Student: The target is the CRISPR-associated endoribonuclease Cas2, from Sulfolobaceae.

Target sequence: MYIEVAFDISSEKIRGKLRRYLRSMGLSMVNKSVYAGVGSYKTASLVSERAERIIEDNDNVYIVVIQDWEYSSINCTKDGCVKISERKLEVL

Starting minibinder: GDEIKSMKIEKDENGKITIRAPVGDLTMIFIRRKNIVRVVIESKSGKIPIKHVYFLIELIKSL

Predicted complex (target, then binder):
Amino acid sequence: MYIEVAFDISSEKIRGKLRRYLRSMGLSMVNKSVYAGVGSYKTASLVSERAERIIEDNDNVYIVVIQDWEYSSINCTKDGCVKISERKLEVL
Amino acid sequence: GDEIKSMKIEKDENGKITIRAPVGDLTMIFIRRKNIVRVVIESKSGKIPIKHVYFLIELIKSL
């Protein structure tokens, strides 16, 4: 299944911690505020638990899990969510 | 399917909020705890309804 993590985090230190963790989970940067890749429900749960421990009250994290995905995905940022189906998988 | 047919909202004692929203042939599950929103989209082979996702993210954040 496909996993996408979007975040709105004010602290550069906290952002850096989350980015390193997302890379360690096998997710790749789509943009400065979005990471994505192949994962499982466990991947999403672990990201949720890690984020909960480190983010502050004004921060937000969005974790999208797509089953049976066919070239469509959702990218969420502080400004809202966008469809990322136009981003090609060739980046992988 | 561009309408939410039956939406179910649950809130537990720990502040976890769950919204289950069937839209057309999709089932979307939004789960919020604190400032973390998890979205699970169960698609049979369909377009993701971006407007409904935006609406439901804002809704779950307000609860």

Tutor: All the structures and binding outcomes here are computed predictions, not measurements.

Student: Judge the binder's Ile41→Tyr variant: does predicted binding drop?

Tutor: Yes, it drops. The backbone of Ile41, in the binder's fourth strand, hydrogen-bonds to that of target Val65 and Gln67. With tyrosine, the binder cannot be placed reliably, perhaps because the larger ring disturbs this pairing. The starting design stays.

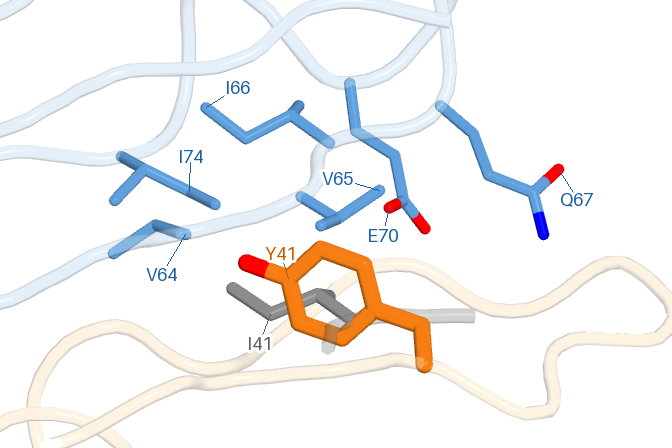
Binder Ile41→Tyr, with the old side chain gray, the new one orange, and target residues including Val65 and Gln67 blue. In every panel, a dashed line is a polar contact in that particular model; only those that persist from model to model count as bonds in the text.

Student: Is Ile36→Arg predicted to bind more strongly than the starting design?

Tutor: No, far more weakly. Ile36, on the same strand, nestles against target Ser48, Ala51, Glu52, Ile55 and Val61. Arginine leaves no dependable binding pose. A long, charged side chain probably fits poorly in this largely nonpolar pocket.

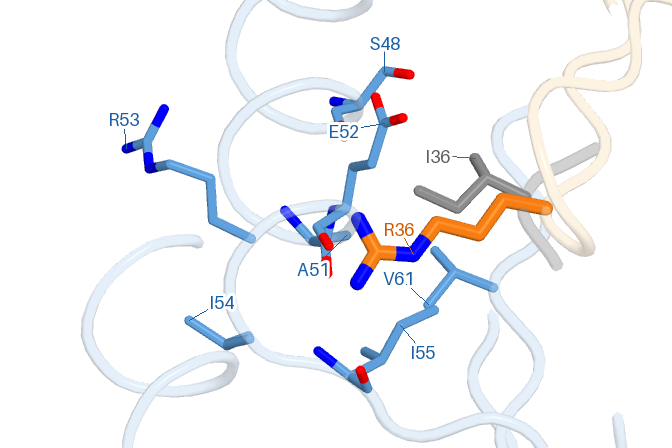
Ile36→Arg laid onto the earlier design's pose, near target Ala51, Ile55 and Val61.

Student: Is Arg38→Leu expected to be a stronger or weaker binder?

Tutor: Much stronger, and it becomes the best design so far. Arg38, also on the fourth strand, only grazes target Ala44, Ser45 and Ile63. Leucine packs against that Ile63, and binder Arg33 gains a hydrogen bond to target Ser48. Leucine likely covers nonpolar surface without the cost of pulling a charge out of water.

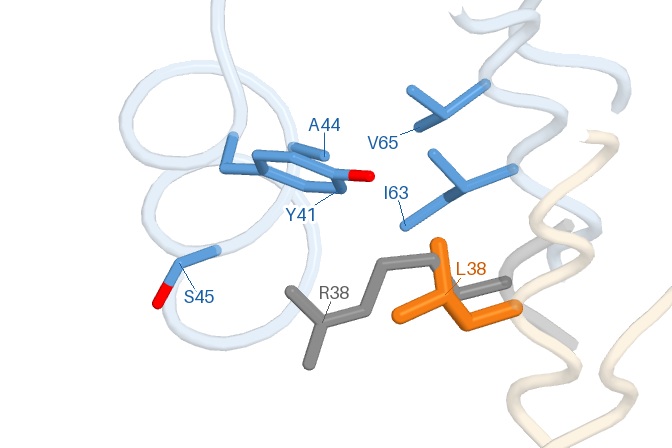
Arg38→Leu beside target Ala44, Ser45 and Ile63.

Student: With Leu38 carried forward, which direction does predicted binding move with Val40→Ile?

Tutor: Nowhere; it stays about flat, so valine remains. This strand residue rests on target Tyr41 and Gln67. Isoleucine keeps only the tyrosine contact and the binder shifts, so the extra carbon brings no evident benefit.

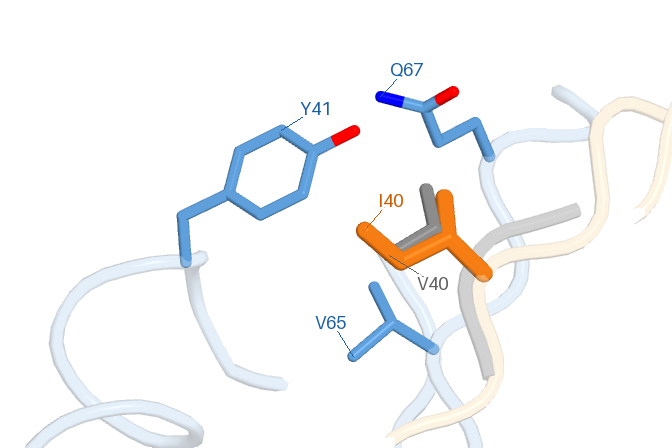
Val40→Ile with target Tyr41, Val65 and Gln67.

Student: Does modelled binding drop with Val39→Tyr?

Tutor: Yes, sharply. Binder Val39 pairs its backbone with target Ile63 and Val65 while its side chain meets Val64 between them. The tyrosine variant has no trustworthy pose, suggesting that the middle of the paired strand lacks room for a ring.

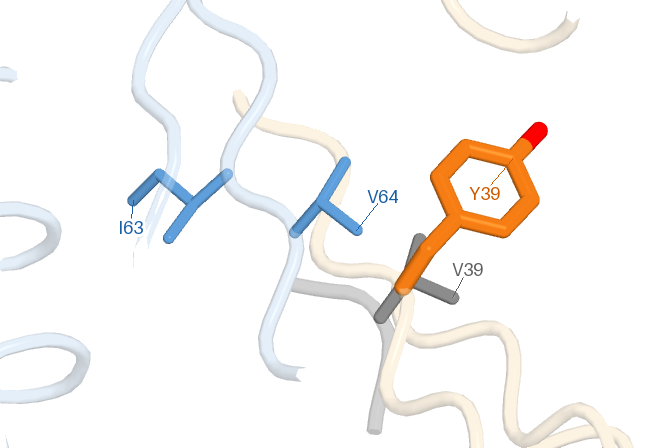
Val39→Tyr next to target Ile63 and Val64.

Student: Is Lys47→Arg a stronger predicted binder than the best design so far?

Tutor: No, about equivalent, and it is not kept. This loop lysine only brushes target Asn75, and arginine finds no lasting partner. Binder Arg33 loses its bond to target Ser48, and binder Ile48 its contact with target Ile74, at no apparent cost.

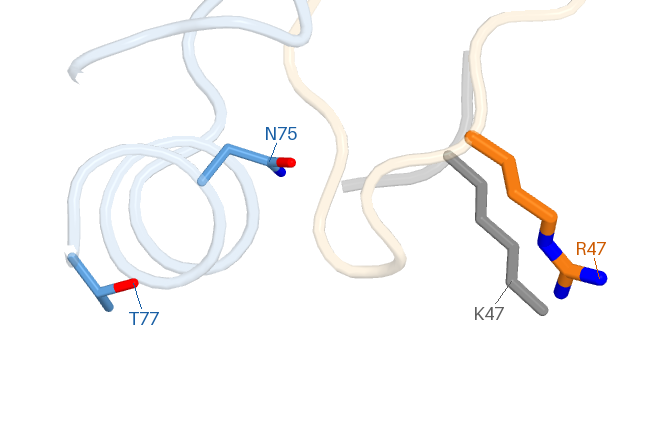
Lys47→Arg near target Asn75 and Thr77.

Student: Is Asn35→His/Val37→Ile/Val40→Tyr predicted to be stronger or weaker?

Tutor: Weaker. Binder Asn35, in the loop before the fourth strand, hydrogen-bonds to the target backbone at Glu56, Asp57 and Asp59. Of those bonds, histidine keeps only the one to Asp57. Binder Ile37 preserves valine's contacts, and binder Tyr40 stays on target Tyr41 while trading Gln67 for Val65. The lost bonds are a plausible cause, but no single change can be blamed.

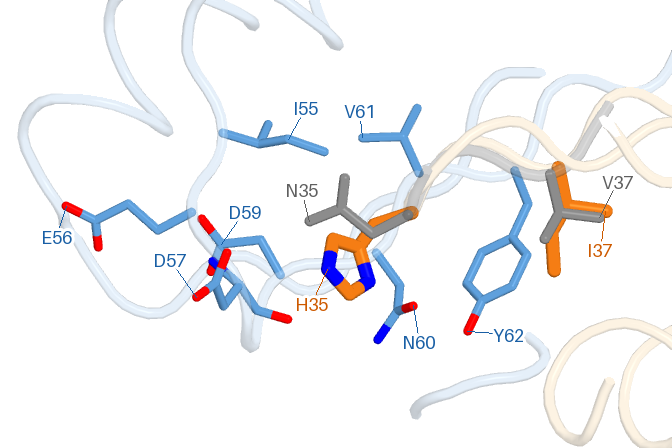
Asn35→His/Val37→Ile with target Asp57, Val61 and Tyr62.

Student: Which way does computed binding move with Gly46→Glu?

Tutor: It stays roughly level, so glycine remains. Its backbone bond to target Asn75 gives way to a glancing contact between glutamate and target Arg87, which binder Ile50 now leans on too. The contacts of binder Arg33 with target Ser48 and binder Ile48 with target Ile74 disappear. The gains and losses from this loop change may cancel.

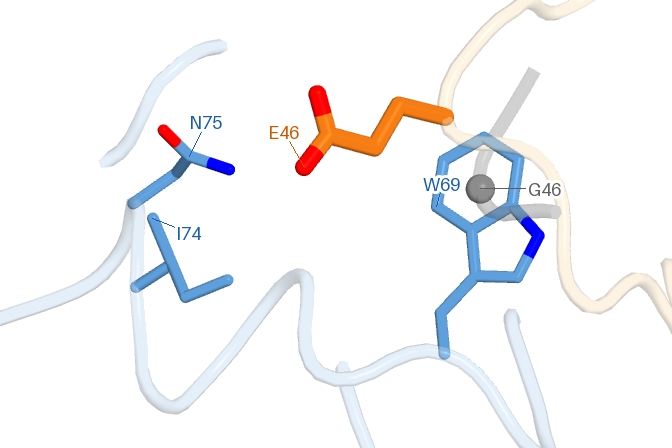
Gly46→Glu near target Trp69, Ile74 and Asn75.

Student: Judge Asn35→Ala: does predicted binding drop?

Tutor: Yes, steeply. Alanine keeps the backbone pairing with target Val61, but its methyl group cannot hydrogen-bond to the target loop at Glu56, Asp57 and Asp59. The binder shifts, and its Ile36 loses touch with target Glu52. Asparagine seems to anchor this end of the strand.

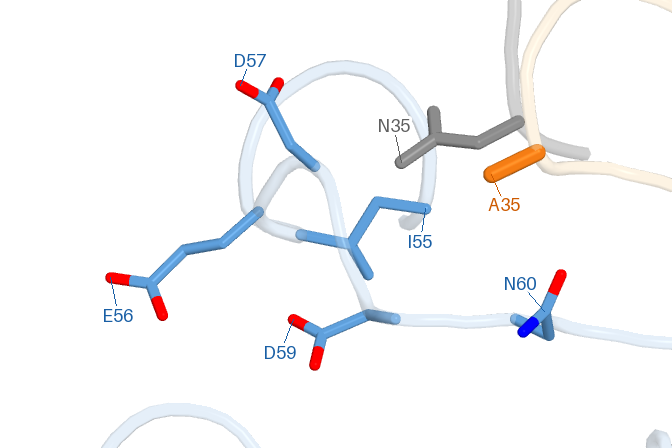
Asn35→Ala beside target Glu56, Asp57 and Asp59.

Student: Is Lys47→Leu expected to bind more strongly than the best design so far?

Tutor: No, about equally, so lysine stays. Its faint contact with target Asn75 goes, and leucine makes no stable replacement. Binder Ile48 leaves target Ile74, and binder Glu42 approaches the similarly charged target Asp68. As with arginine, this side chain appears to matter little.

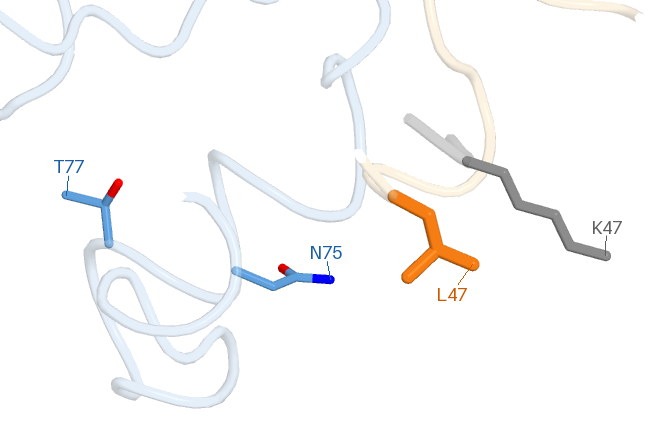
Lys47→Leu with target Asn75 and Thr77.

Student: Is Ile48→Asn stronger or weaker in predicted binding?

Tutor: Far weaker. From that same binder loop, Ile48 reaches target Ile66, Ile74 and Val82, whereas asparagine holds no consistent contact. A polar amide is probably a poor partner for this hydrophobic patch. Neighboring loop positions can thus differ greatly in what they tolerate.

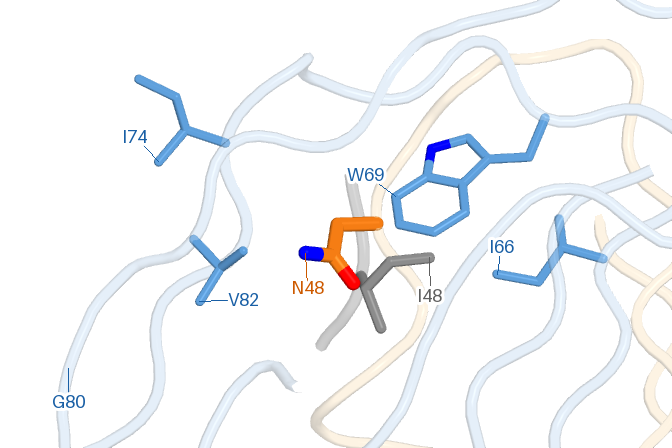
Ile48→Asn near target Ile66, Ile74 and Val82.

Student: Which direction does modelled binding take with Ile36→Phe?

Tutor: Downward, by a lot. Isoleucine fits against target Ala51, Glu52, Ile55 and Val61, but with phenylalanine the binder's placement becomes uncertain. Being hydrophobic is apparently not enough, and the pocket probably limits size as well.

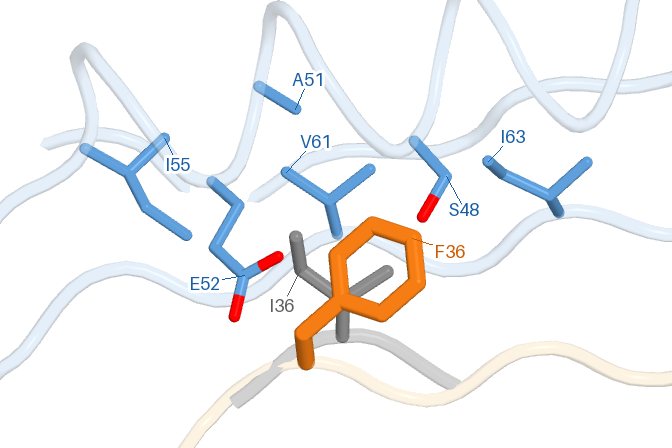
Ile36→Phe among target Ala51, Glu52, Ile55 and Val61.

Student: Does predicted binding drop with Lys34→Val?

Tutor: Yes, greatly. Binder Lys34 lies against target Glu52, and the valine variant yields no reliable complex. A flexible, positive side chain may suit that acidic neighbor, or branched valine may strain the binder's loop. The lost contact alone hardly explains so large a fall.

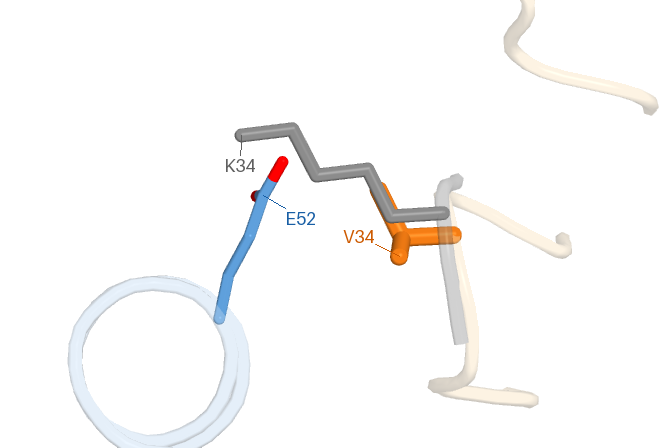
Lys34→Val beside target Glu52.

Student: Is Asn35→Asp computed to bind more strongly than the best design so far?

Tutor: No, much more weakly, with no convincing pose. Asparagine's amide can donate hydrogen bonds to the backbone of target Glu56, Asp57 and Asp59. Aspartate has nearly the same shape but cannot donate them, and this acidic loop likely repels its negative charge.

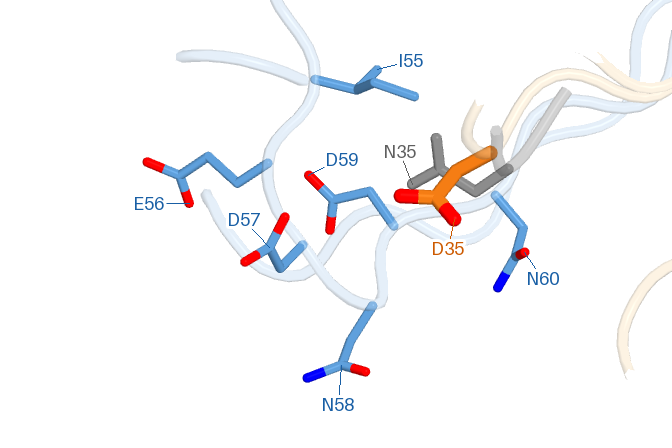
Asn35→Asp with target Glu56, Asp57 and Asp59.

Student: Is Asn35→Phe a stronger or weaker predicted binder?

Tutor: Much weaker. Where asparagine bonds to the target loop and rests on its Asp59, phenylalanine gives no well-defined arrangement. Its ring adds bulk and, like alanine and aspartate, offers no side-chain donor, which may be their shared problem.

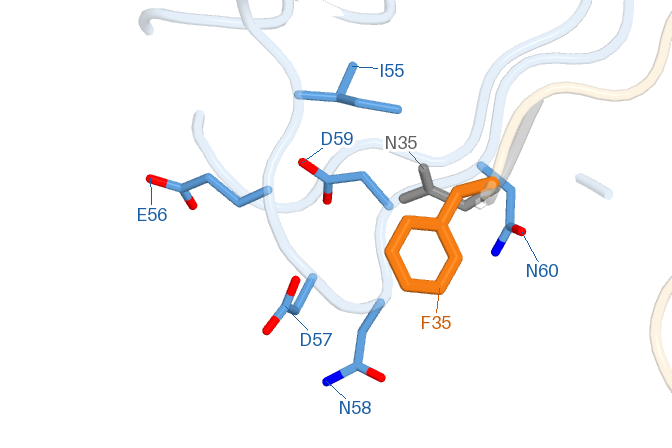
Asn35→Phe near target Asp57, Asp59 and Asn60.

Student: Which way does predicted binding go with Val37→Leu?

Tutor: Far downward. Both residues pair with the backbone of target Val61 and Ile63 and touch target Tyr62, so the local contacts do not explain it. Elsewhere, binder Ile57 comes away from that tyrosine, and binder Ile48 from target Ile74. Leucine, longer and less inclined to form a strand, may unsettle the surrounding packing.

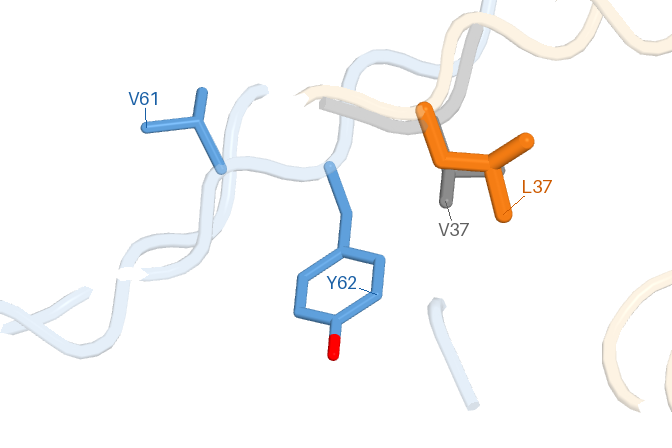
Val37→Leu beside target Val61 and Tyr62.

Student: Judge Asn35→Phe/Val39→Tyr/Pro49→Leu: does computed binding drop?

Tutor: Yes, heavily, and no credible pose remains. The changes replace both the asparagine that grips the target's acidic loop and the valine that meets target Val64, and each of those substitutions is very damaging alone. Binder Pro49, in a loop, has no persistent target contact, and its effect cannot be separated out.

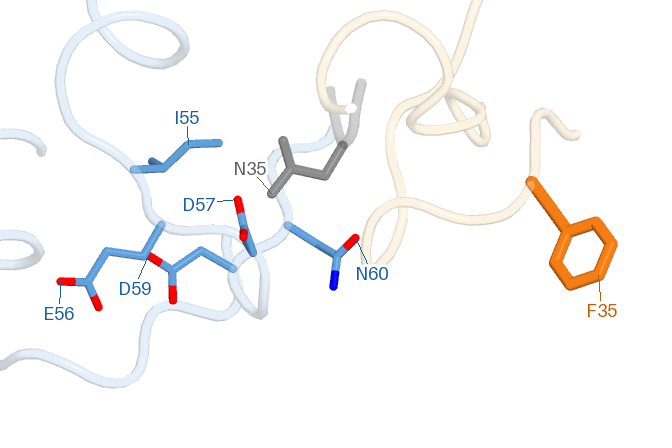
Asn35→Phe in the combined variant, laid onto the earlier design's pose near target Glu56, Asp57 and Asp59.

Student: Is Ile36→Val predicted to bind more strongly than the best design so far?

Tutor: Yes, more strongly, and it is carried forward with Leu38. Valine keeps the contacts with target Ala51, Glu52, Ile55 and Val61 and adds Ser48. Binder Lys34 gains a hydrogen bond to the backbone of target Glu52, and the backbone of binder Gly46 gains one to target Tyr71.

There are losses too. Binder Arg33 gives up its bond to target Ser48 and trades its salt bridge with target Glu52 for packing, while binder Asn35 releases target Glu56. Given the arginine and phenylalanine results, a compact nonpolar residue probably seats best here.

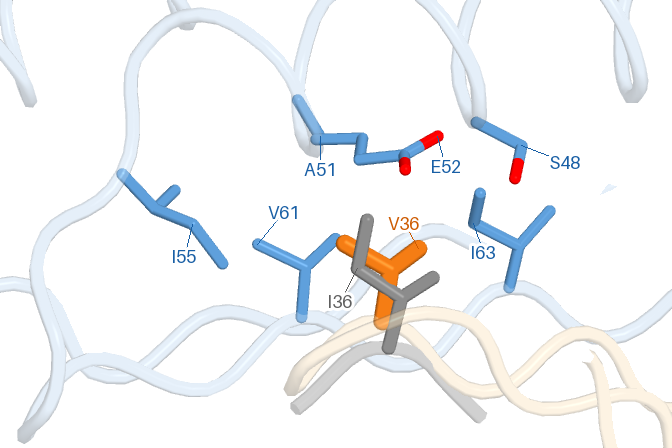
Ile36→Val among target Ser48, Ala51, Glu52, Ile55 and Val61.

Student: Against that design, is Pro22→Leu/Leu26→Thr/Val40→Ile expected to be stronger or weaker?

Tutor: Stronger, and all three changes are kept. Binder positions 22 and 26, in the second and third strands, have no sustained target contact before or after. Ile40 sits on target Tyr41 and Gln67 just as valine does. The contacts leave the gain unexplained. An effect on the binder's own fold is possible, but although Val40→Ile alone is neutral in an earlier design, nothing isolates any of the changes in this one.

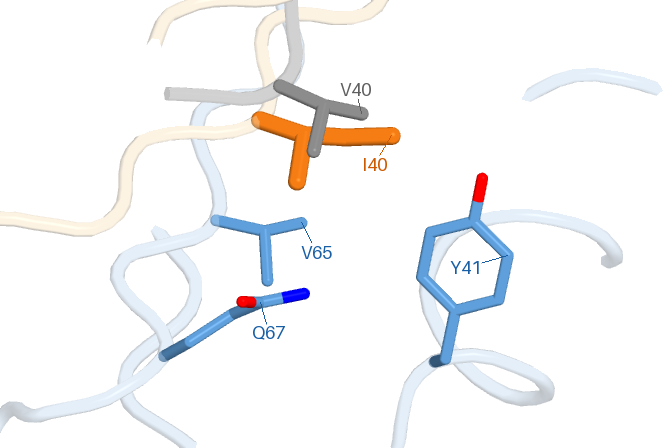
Val40→Ile in the combined variant, with target Tyr41, Val65 and Gln67.

Student: Which design is best overall?

Tutor: The one carrying Pro22→Leu/Leu26→Thr/Ile36→Val/Arg38→Leu/Val40→Ile. Its predicted binding is far better than the starting design's, and its interface is modelled with confidence.

Its sequence: GDEIKSMKIEKDENGKITIRALVGDTTMIFIRRKNVVLVIIESKSGKIPIKHVYFLIELIKSL

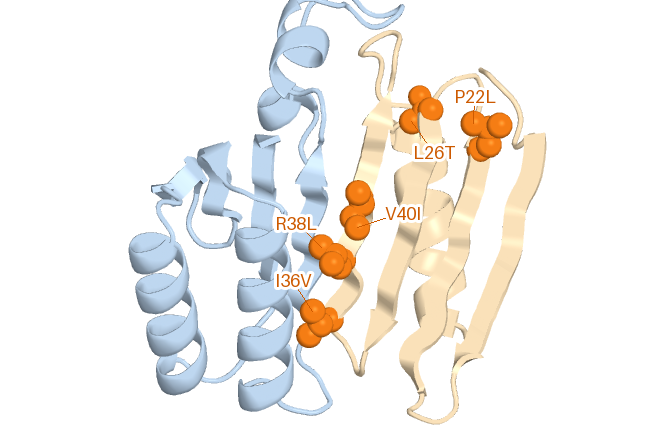
The whole final complex, with the target pale blue, the binder pale orange, and side chains that differ from the start as orange spheres.

Student: What does this target want from a binder?

Tutor: The predictions favor a strand whose backbone pairs with target Val61, Ile63, Val65 and Gln67, carrying modest nonpolar side chains. In the binder, that means Val36 in the pocket by target Ala51, Val37 on target Tyr62, Leu38 on target Ile63 and Val39 on target Val64, followed by valine or isoleucine at 40 and isoleucine at 41.

On either side of the strand, they favor binder Asn35 donating hydrogen bonds to the target's acidic loop, binder Lys34 beside target Glu52, and binder Ile48 on the hydrophobic patch around target Ile66. Binder positions 46 and 47 tolerate the changes tried.

What they disfavor in the binder is aromatic bulk at 36, 39 or 41, arginine at 36 or 38, leucine at 37, valine at 34, polar asparagine at 48, and giving up the amide at 35.